# A nanobody against a bacterial DUF7700 domain-containing protein

The starting design is a 118-residue nanobody that lies across the strands of its target, a bacterial DUF7700 domain-containing protein, and reaches the neighbouring loops.

Target sequence: MEKQTSSTTKSDPIIIEQAGMRMTVAHRQGVGGTDEGLTFDITTAGSENAGKRILRFDCFYKNPHYHVGPSGGLDAAHKMKEEGVKDSVRWTLTQLKTRFPSMVKEAGYEEIAERIDQQAIADQLTRLEPEILAKY

Starting nanobody: QVQLQESGGGLVQPGGSLRLSCAASGSTDNILLMGWYRQVPGKERELVATIYRRRPMNFADSARGRFTISRGNAKNTVYLQMNNLKPEDTAVYYCWSFTFGDDSYETWGQGTQVTVSS

Predicted complex (target, then binder):
């Protein structure tokens, strides 16, 4: 059985806050001992429900995957390679730039989804993309 | 689990200063951010300032230029230096931390009252 060991954050995080959410992008290493890559973590923020997972894209080199919805229960990871994803980071950026509100709604956070400004998020991620890719 | 303990609140005159302190204990190795929020009764908590390592990250517009966030010498201790205090700064101030790793979660302290009275 391969358990995930303590991972560490390799670089300064990029943090975006909007609509009661926090998007955190950072390079993680030591995942399961040997894996690493960018995590795009989208959580609720700034309230008593803060820190709950909405979406999480673990763009790891060996096992890239993502999660939709709160952790626990029936939250199976979606394996990016099985879905045909070749470039996990660029694919993740495309999802966040083009269908972010619908993913947040799928995650069960419809009120948050309704407050998202998709164009503003897409513009912000486009401006940050060189920095995001440099952390990879 | 992370536990947060605030101190340093109190009563101060307009134009005065206070320094809030927060110490984190418990499972602190994966704390990514620490910071401060405040809450006026009947309103939602609002961000005041956050810090990553020794680098301040975000400030509320109302705090910018008047408040400074910093790390202490002790691991996982943060301070909020509040200068030129105004009556609208009256609130309960909560220390806050964000753990980022295999799981992500936020932790809140119990709060410390800051009262700026004319």
């Amino acid at each position: 059985m391969e358990k995930q060991t303590s991972s560490t954050t390799k670089s300064d995080p990029i943090i975006i806050e909007q609509a009661g959410m926090r998007m955190t992008v950072a390079h993680r290493q030591g995942v399961g001992g040997t894996d690493e890559g960018l995590t795009f973590d989208i959580t609720t923020a700034g309230s008593e429900n803060a820190g709950k997972r909405i979406l999480r894209f673990d763009c790891f080199y060996k096992n890239p995957h993502y999660h939709v919805g709160p952790s626990g229960g029936l939250d199976a990871a979606h394996k990016m390679k099985e879905e045909g994803v070749k470039d996990s980071v660029r694919w993740t950026l495309t999802q966040l730039k083009t269908r972010f509100p619908s993913m947040v709604k799928e995650a069960g956070y419809e009120e948050i989804a309704e407050r998202i400004d998709q164009q503003a998020i897409a513009d912000q991620l486009t401006r940050l993309e060189p920095e995001i890719l440099a952390k990879y | 689990q992370v536990q947060l303990q605030e101190s340093g609140g109190g009563l101060v005159q307009p134009g005065g200063s206070l320094r809030l302190s927060c110490a984190a204990s418990g499972s602190t190795d994966n704390i990514l951010l620490m910071g401060w929020y405040r809450q006026v009764p009947g309103k939602e908590r609002e961000l005041v300032a956050t810090i990553y390592r020794r680098r301040p990250m975000n400030f509320a517009d109302s705090a910018r230029g008047r408040f400074t966030i910093s790390r202490g010498n002790a691991k996982n201790t943060v301070y909020l230096q509040m200068n030129n205090l105004k009556p609208e700064d009256t609130a309960v101030y909560y220390c806050w931390s964000f753990t980022f790793g295999d799981d992500s979660y936020e932790t809140w302290g119990q709060g410390t009252q800051v009262t700026v009275s004319s």

Numbering runs sequentially along each chain rather than by an antibody scheme. In the nanobody's CDR3, F100 rests on the strands, while D102 and E106 form salt bridges with target R28 and R22, respectively. In CDR2, Y52 lies against target D12 and P13, and R55 pairs with that same D12. Framework residue Y37 hydrogen-bonds to target R22.

All structures and outcomes here are computer predictions, and nothing has been measured in a lab. Each trial mutates the baseline, the best nanobody so far.

## CDR3 and the target's strands

What happens with Y105->G and E106->D? Computed binding goes down. D106 keeps the salt bridge to target R22, but the nanobody shifts and loses hydrogen bonds to target S7 and R56. Glycine may loosen the loop, though the two effects are not separated.

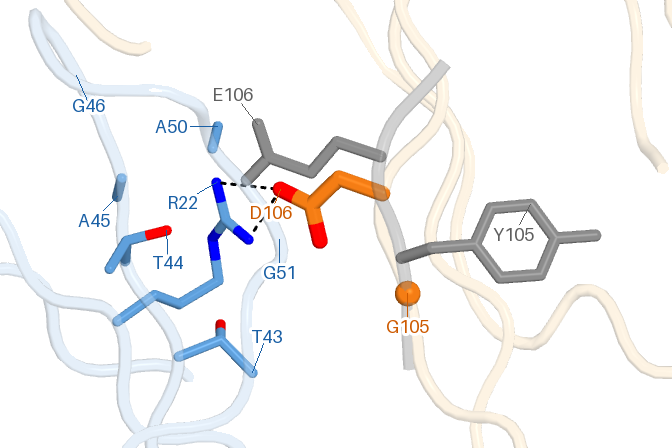
E106->D and Y105->G near target R22, A50 and G51, with old side chains gray, new ones orange and target residues blue. Here and below, any dashes link polar atoms that lie close in one sampled model; the text goes by what most predictions agree on, which may be fewer bonds.

How do F100->Y and D102->R fare? Computed binding drops sharply, and the nanobody cannot be placed reliably. Arginine replaces the acidic partner of target R28, so charge repulsion is plausible, but the tyrosine may also contribute.

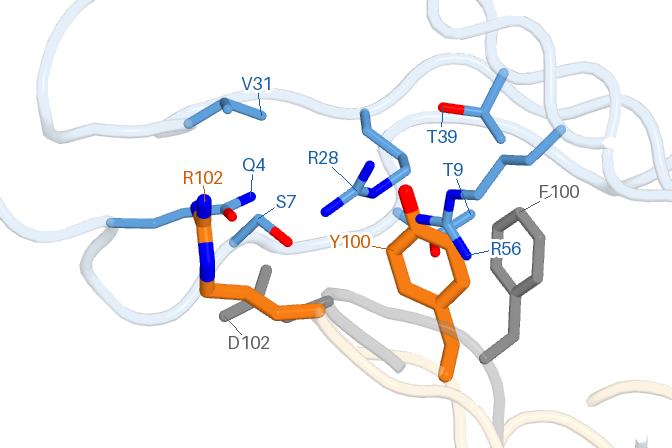
F100->Y and D102->R, laid onto the baseline's pose, near target R28, T39 and R56.

What about D102->L alone? It sends computed binding far down, leaving no dependable pose. Leucine is close to aspartate in size but can neither pair with target R28 nor hydrogen-bond through its side chain to target S7, suggesting that the carboxylate matters.

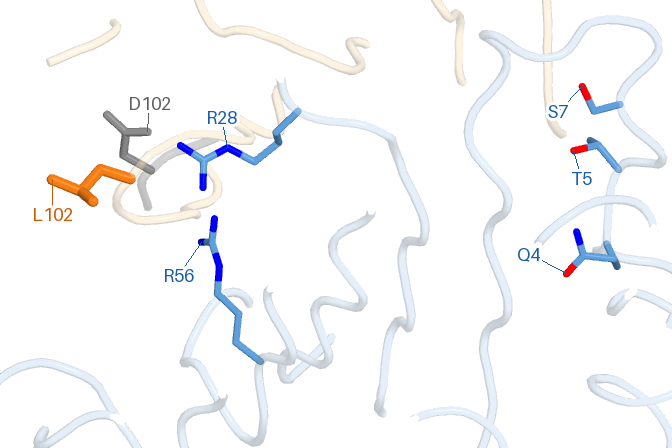
D102->L near target S7, R28 and R56.

What follows from R53->K, F98->Y and E106->D? Computed binding goes up, and all three enter the baseline. Y98 keeps the ring's contact with target R22 and adds hydrogen bonds to target T24 and D41. K53 only grazes the target, and D106 preserves the glutamate's contacts. The new hydroxyl is thus a likely contributor, though it is not tested alone.

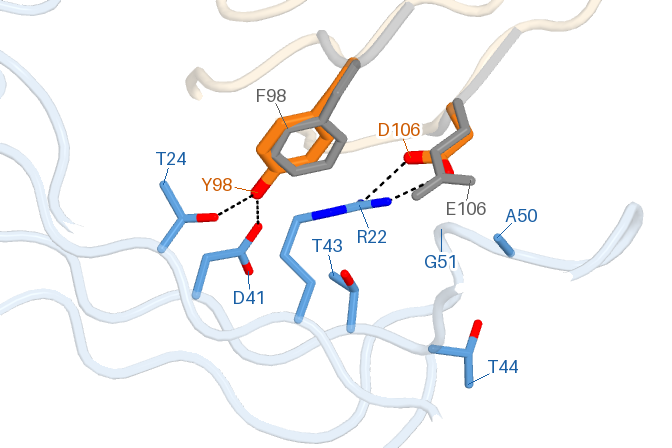
E106->D and F98->Y near target R22, T24 and D41.

How does the design respond to L32->I, L33->Y and D102->S? Computed binding falls steeply, with no trustworthy pose. The leucines normally touch target P13 and I15. Losing the salt bridge to target R28 again could explain the fall, although the CDR1 mutations may add to it.

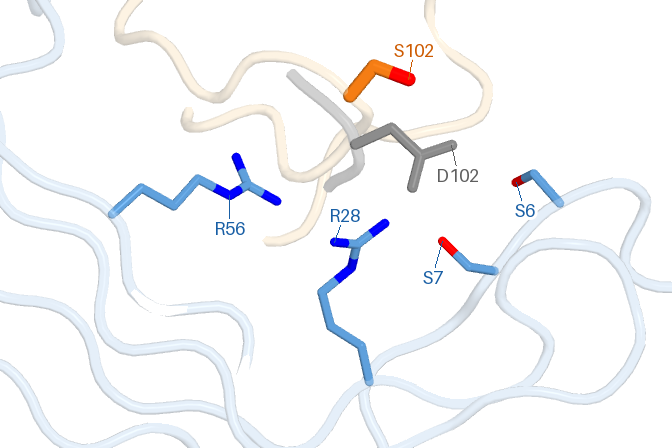
D102->S near target S7, R28 and R56.

What does F100->L do? Computed binding rises, and L100 is kept. Leucine still touches target R28 and D41 but covers less of the strands, while new contacts form elsewhere with target P13, I15 and E17. The smaller side chain may let the rest of the nanobody settle closer.

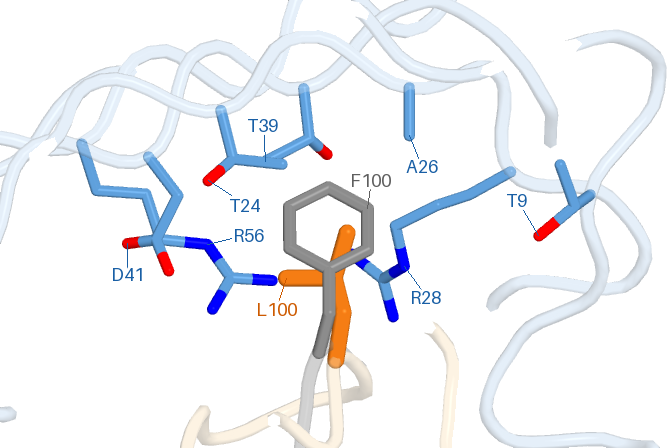
F100->L near target A26, R28, T39 and D41.

## The CDRs around target P13 and R28

Where do Y52->R and N58->L lead? Computed binding goes down. R52 still meets target D12 and P13 but lacks tyrosine's contacts with target T9 and S11, and L58 lets go of target I15. Either loss could matter, despite new contacts elsewhere.

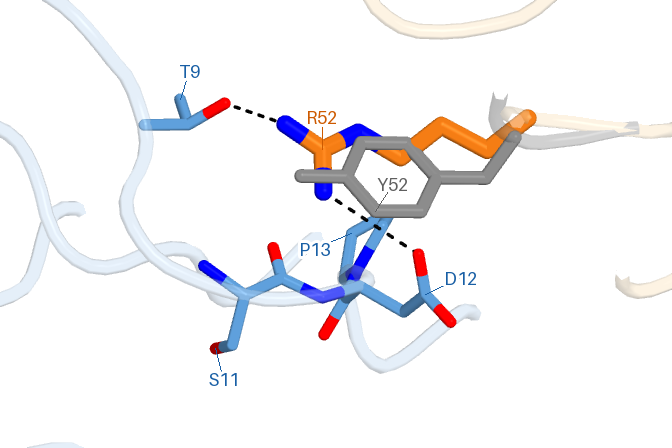
Y52->R near target T9, S11, D12 and P13.

What is the effect of G101->S? Computed binding holds about level, and the baseline keeps glycine. Both residues bond to target R28 and R56 through the backbone, which probably explains why a small side chain is tolerated.

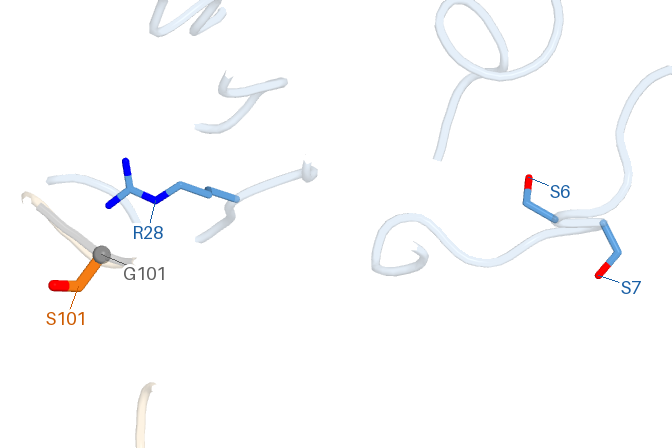
G101->S near target S6, S7 and R28.

What comes of L32->W, L33->A and Y98->N? The result is a large drop in computed binding. The mutations enlarge one leucine beside target P13, shrink the other and remove the ring over target T24. With no reliable pose, their effects cannot be traced.

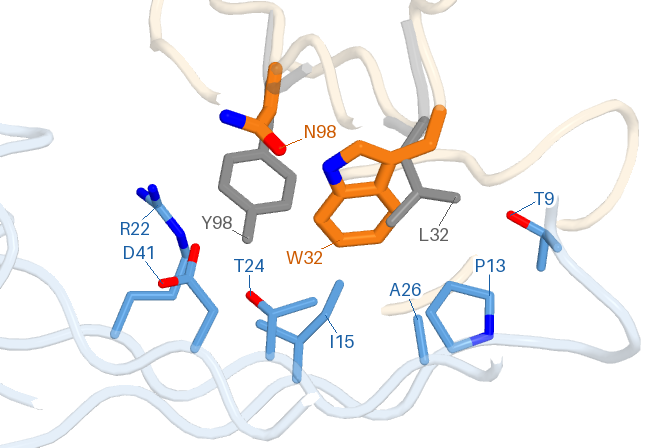
L32->W and Y98->N, laid onto the baseline's pose, near target P13, T24 and D41.

How do Y52->L and D106->M perform? Computed binding goes far down. Of tyrosine's partners, L52 retains only target P13, and neutral M106 cannot form the salt bridge to target R22. The nanobody shifts, and its Y37 parts from target E17.

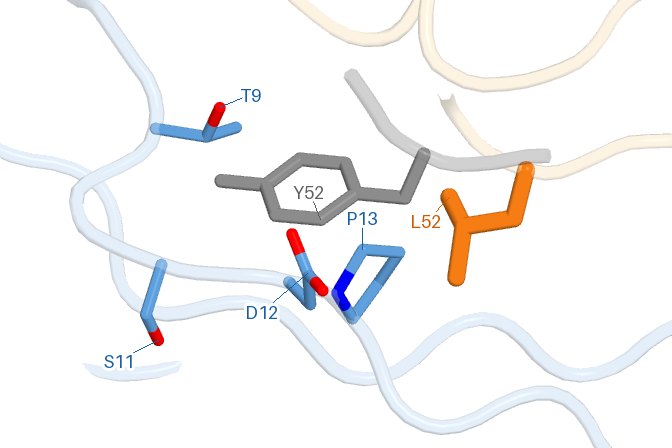
Y52->L near target T9, S11, D12 and P13.

And Y52->K by itself? Computed binding falls sharply. Lysine hydrogen-bonds to the backbone of target P13 but gives up tyrosine's broad contact with that loop, and the pose moves. The loop seems to suit a flat ring better than a flexible positive chain, despite the acidic target D12.

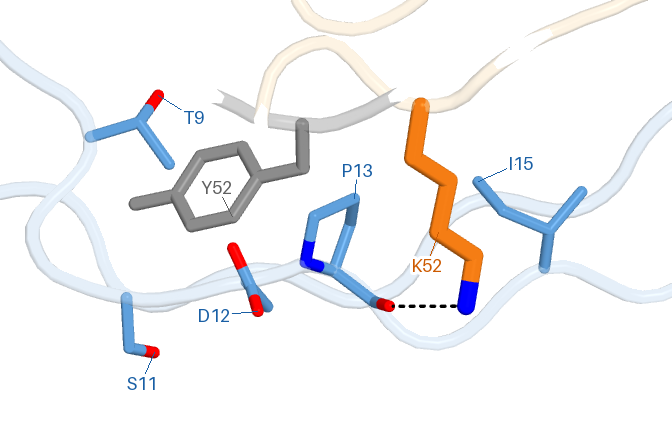
Y52->K near target D12, P13 and I15.

What do N30->S and M57->I bring? Computed binding goes up, and both are carried forward. Position 30 has no lasting target contact before or after. Position 57 moves from charged target D12 to nonpolar target I15, plausibly a better match for a hydrophobic side chain, though neither mutation is isolated.

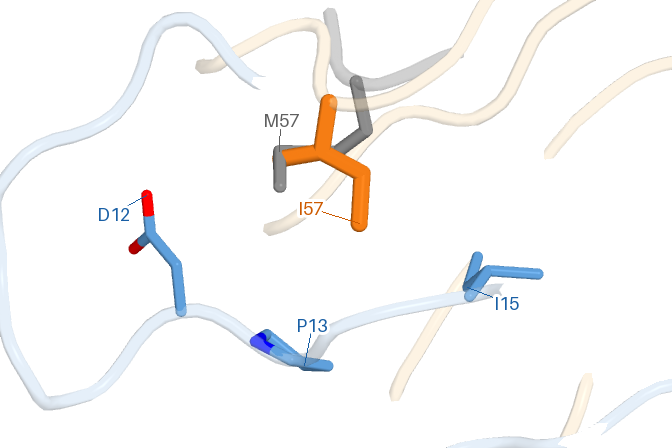
M57->I near target D12, P13 and I15.

## The target's I15 patch and nearby surfaces

What happens with Y52->I, I57->A and D106->Y? Computed binding drops a long way. I52 still touches target D12 and P13, but A57 no longer reaches target I15. Y106 trades the salt bridge for hydrogen bonds to target R22 and T43, and the nanobody repositions. Any of the three could contribute.

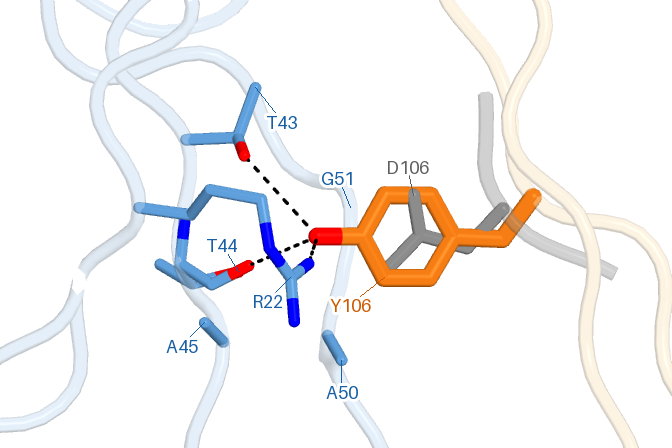
D106->Y near target R22, T43, A50 and G51.

How about I57->V with L100->Y? Together they take computed binding far down. V57 stays on target I15. Y100 gains hydrogen bonds to target A26 and T39, but its neighbour G101 loses a backbone bond to target R28. A bulky ring may disturb the loop, consistent with leucine outperforming phenylalanine here.

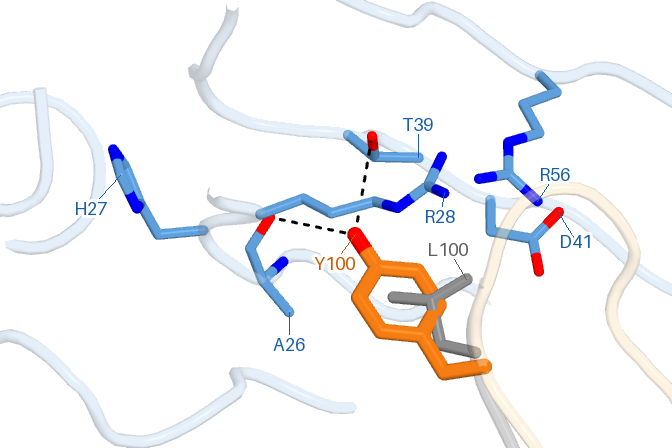
L100->Y near target A26, R28 and T39.

What results from Y52->H, P56->G and N58->T? Computed binding declines. T58 settles against target P13 and I15, but H52 loses contact with target D12, which G56 only brushes. The nanobody's R55 salt bridge and I57 contact also disappear, suggesting a less suitable CDR2 arrangement.

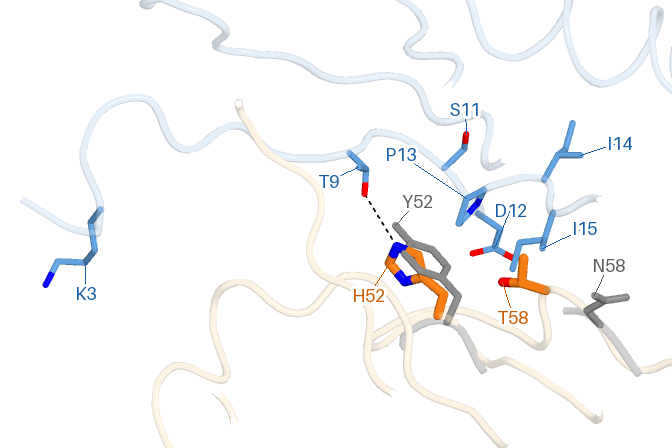
Y52->H and N58->T near target D12, P13 and I15.

What do I57->L and Y98->H change? They lower computed binding. L57 meets target D12 instead of I15, as methionine does. H98 keeps the hydrogen bond to target D41 but no longer rests on target T24. Either loss of packing could be responsible.

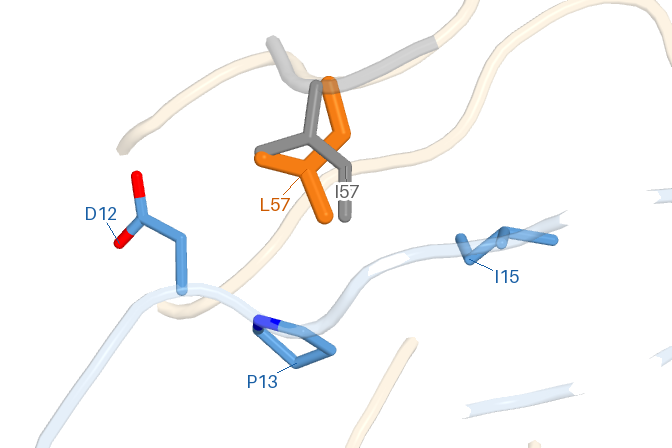
I57->L near target D12, P13 and I15.

How do L33->F and G101->Y turn out? Computed binding goes down. F33 keeps target P13 and I15 and also reaches target T24, while Y101 preserves the backbone hydrogen bonds. The contacts do not explain the decline.

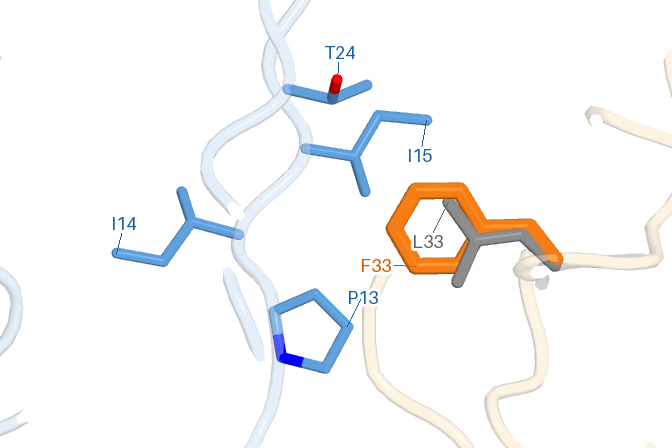
L33->F near target P13, I15 and T24.

What does L33->I do? Computed binding is essentially unchanged, so leucine stays. Both isomers touch target P13 and I15. The nanobody's I57 loses contact with target I15 while its N58 gains a hydrogen bond to that residue's backbone, possibly an even exchange.

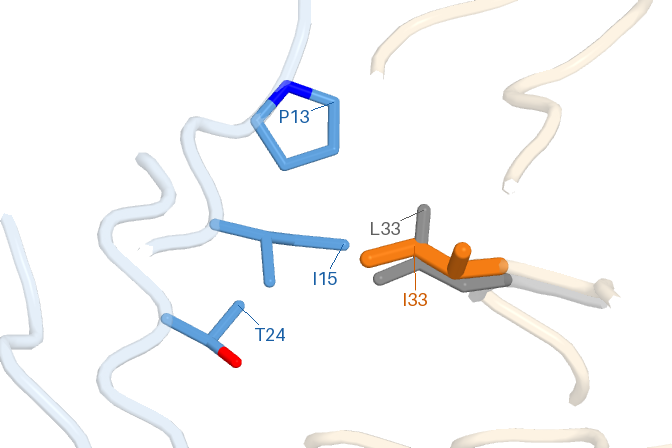
L33->I near target P13, I15 and T24.

## The whole interface

The best design carries N30->S, R53->K, M57->I, F98->Y, F100->L and E106->D. Its computed binding is far above that of the start, and its interface is predicted with confidence.

Final nanobody: QVQLQESGGGLVQPGGSLRLSCAASGSTDSILLMGWYRQVPGKERELVATIYKRRPINFADSARGRFTISRGNAKNTVYLQMNNLKPEDTAVYYCWSYTLGDDSYDTWGQGTQVTVSS

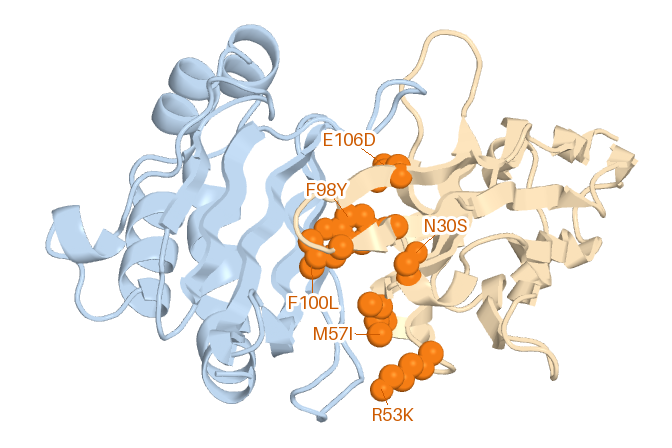
The final complex, with the target pale blue, the nanobody pale orange and side chains that differ from the start as orange spheres.

Over the target's strands, the predictions favor acidic nanobody residues facing arginines: D102 at target R28 and, on less direct evidence, an acid at 106 for target R22. They favor tyrosine at 98, which combines packing with a hydrogen bond to target D41, and leucine over an aromatic ring at 100. Position 101 works through its backbone and accepts glycine or serine.

Along target D12, P13 and I15, the predictions favor tyrosine at nanobody position 52, isoleucine at 57 and leucine or isoleucine at 33. The preferences at 57, 98 and 106 come from combined mutations and are less certain. The changes to avoid are removing either CDR3 salt bridge, replacing Y52 and adding bulk at 100, even when the substitute offers new hydrogen bonds.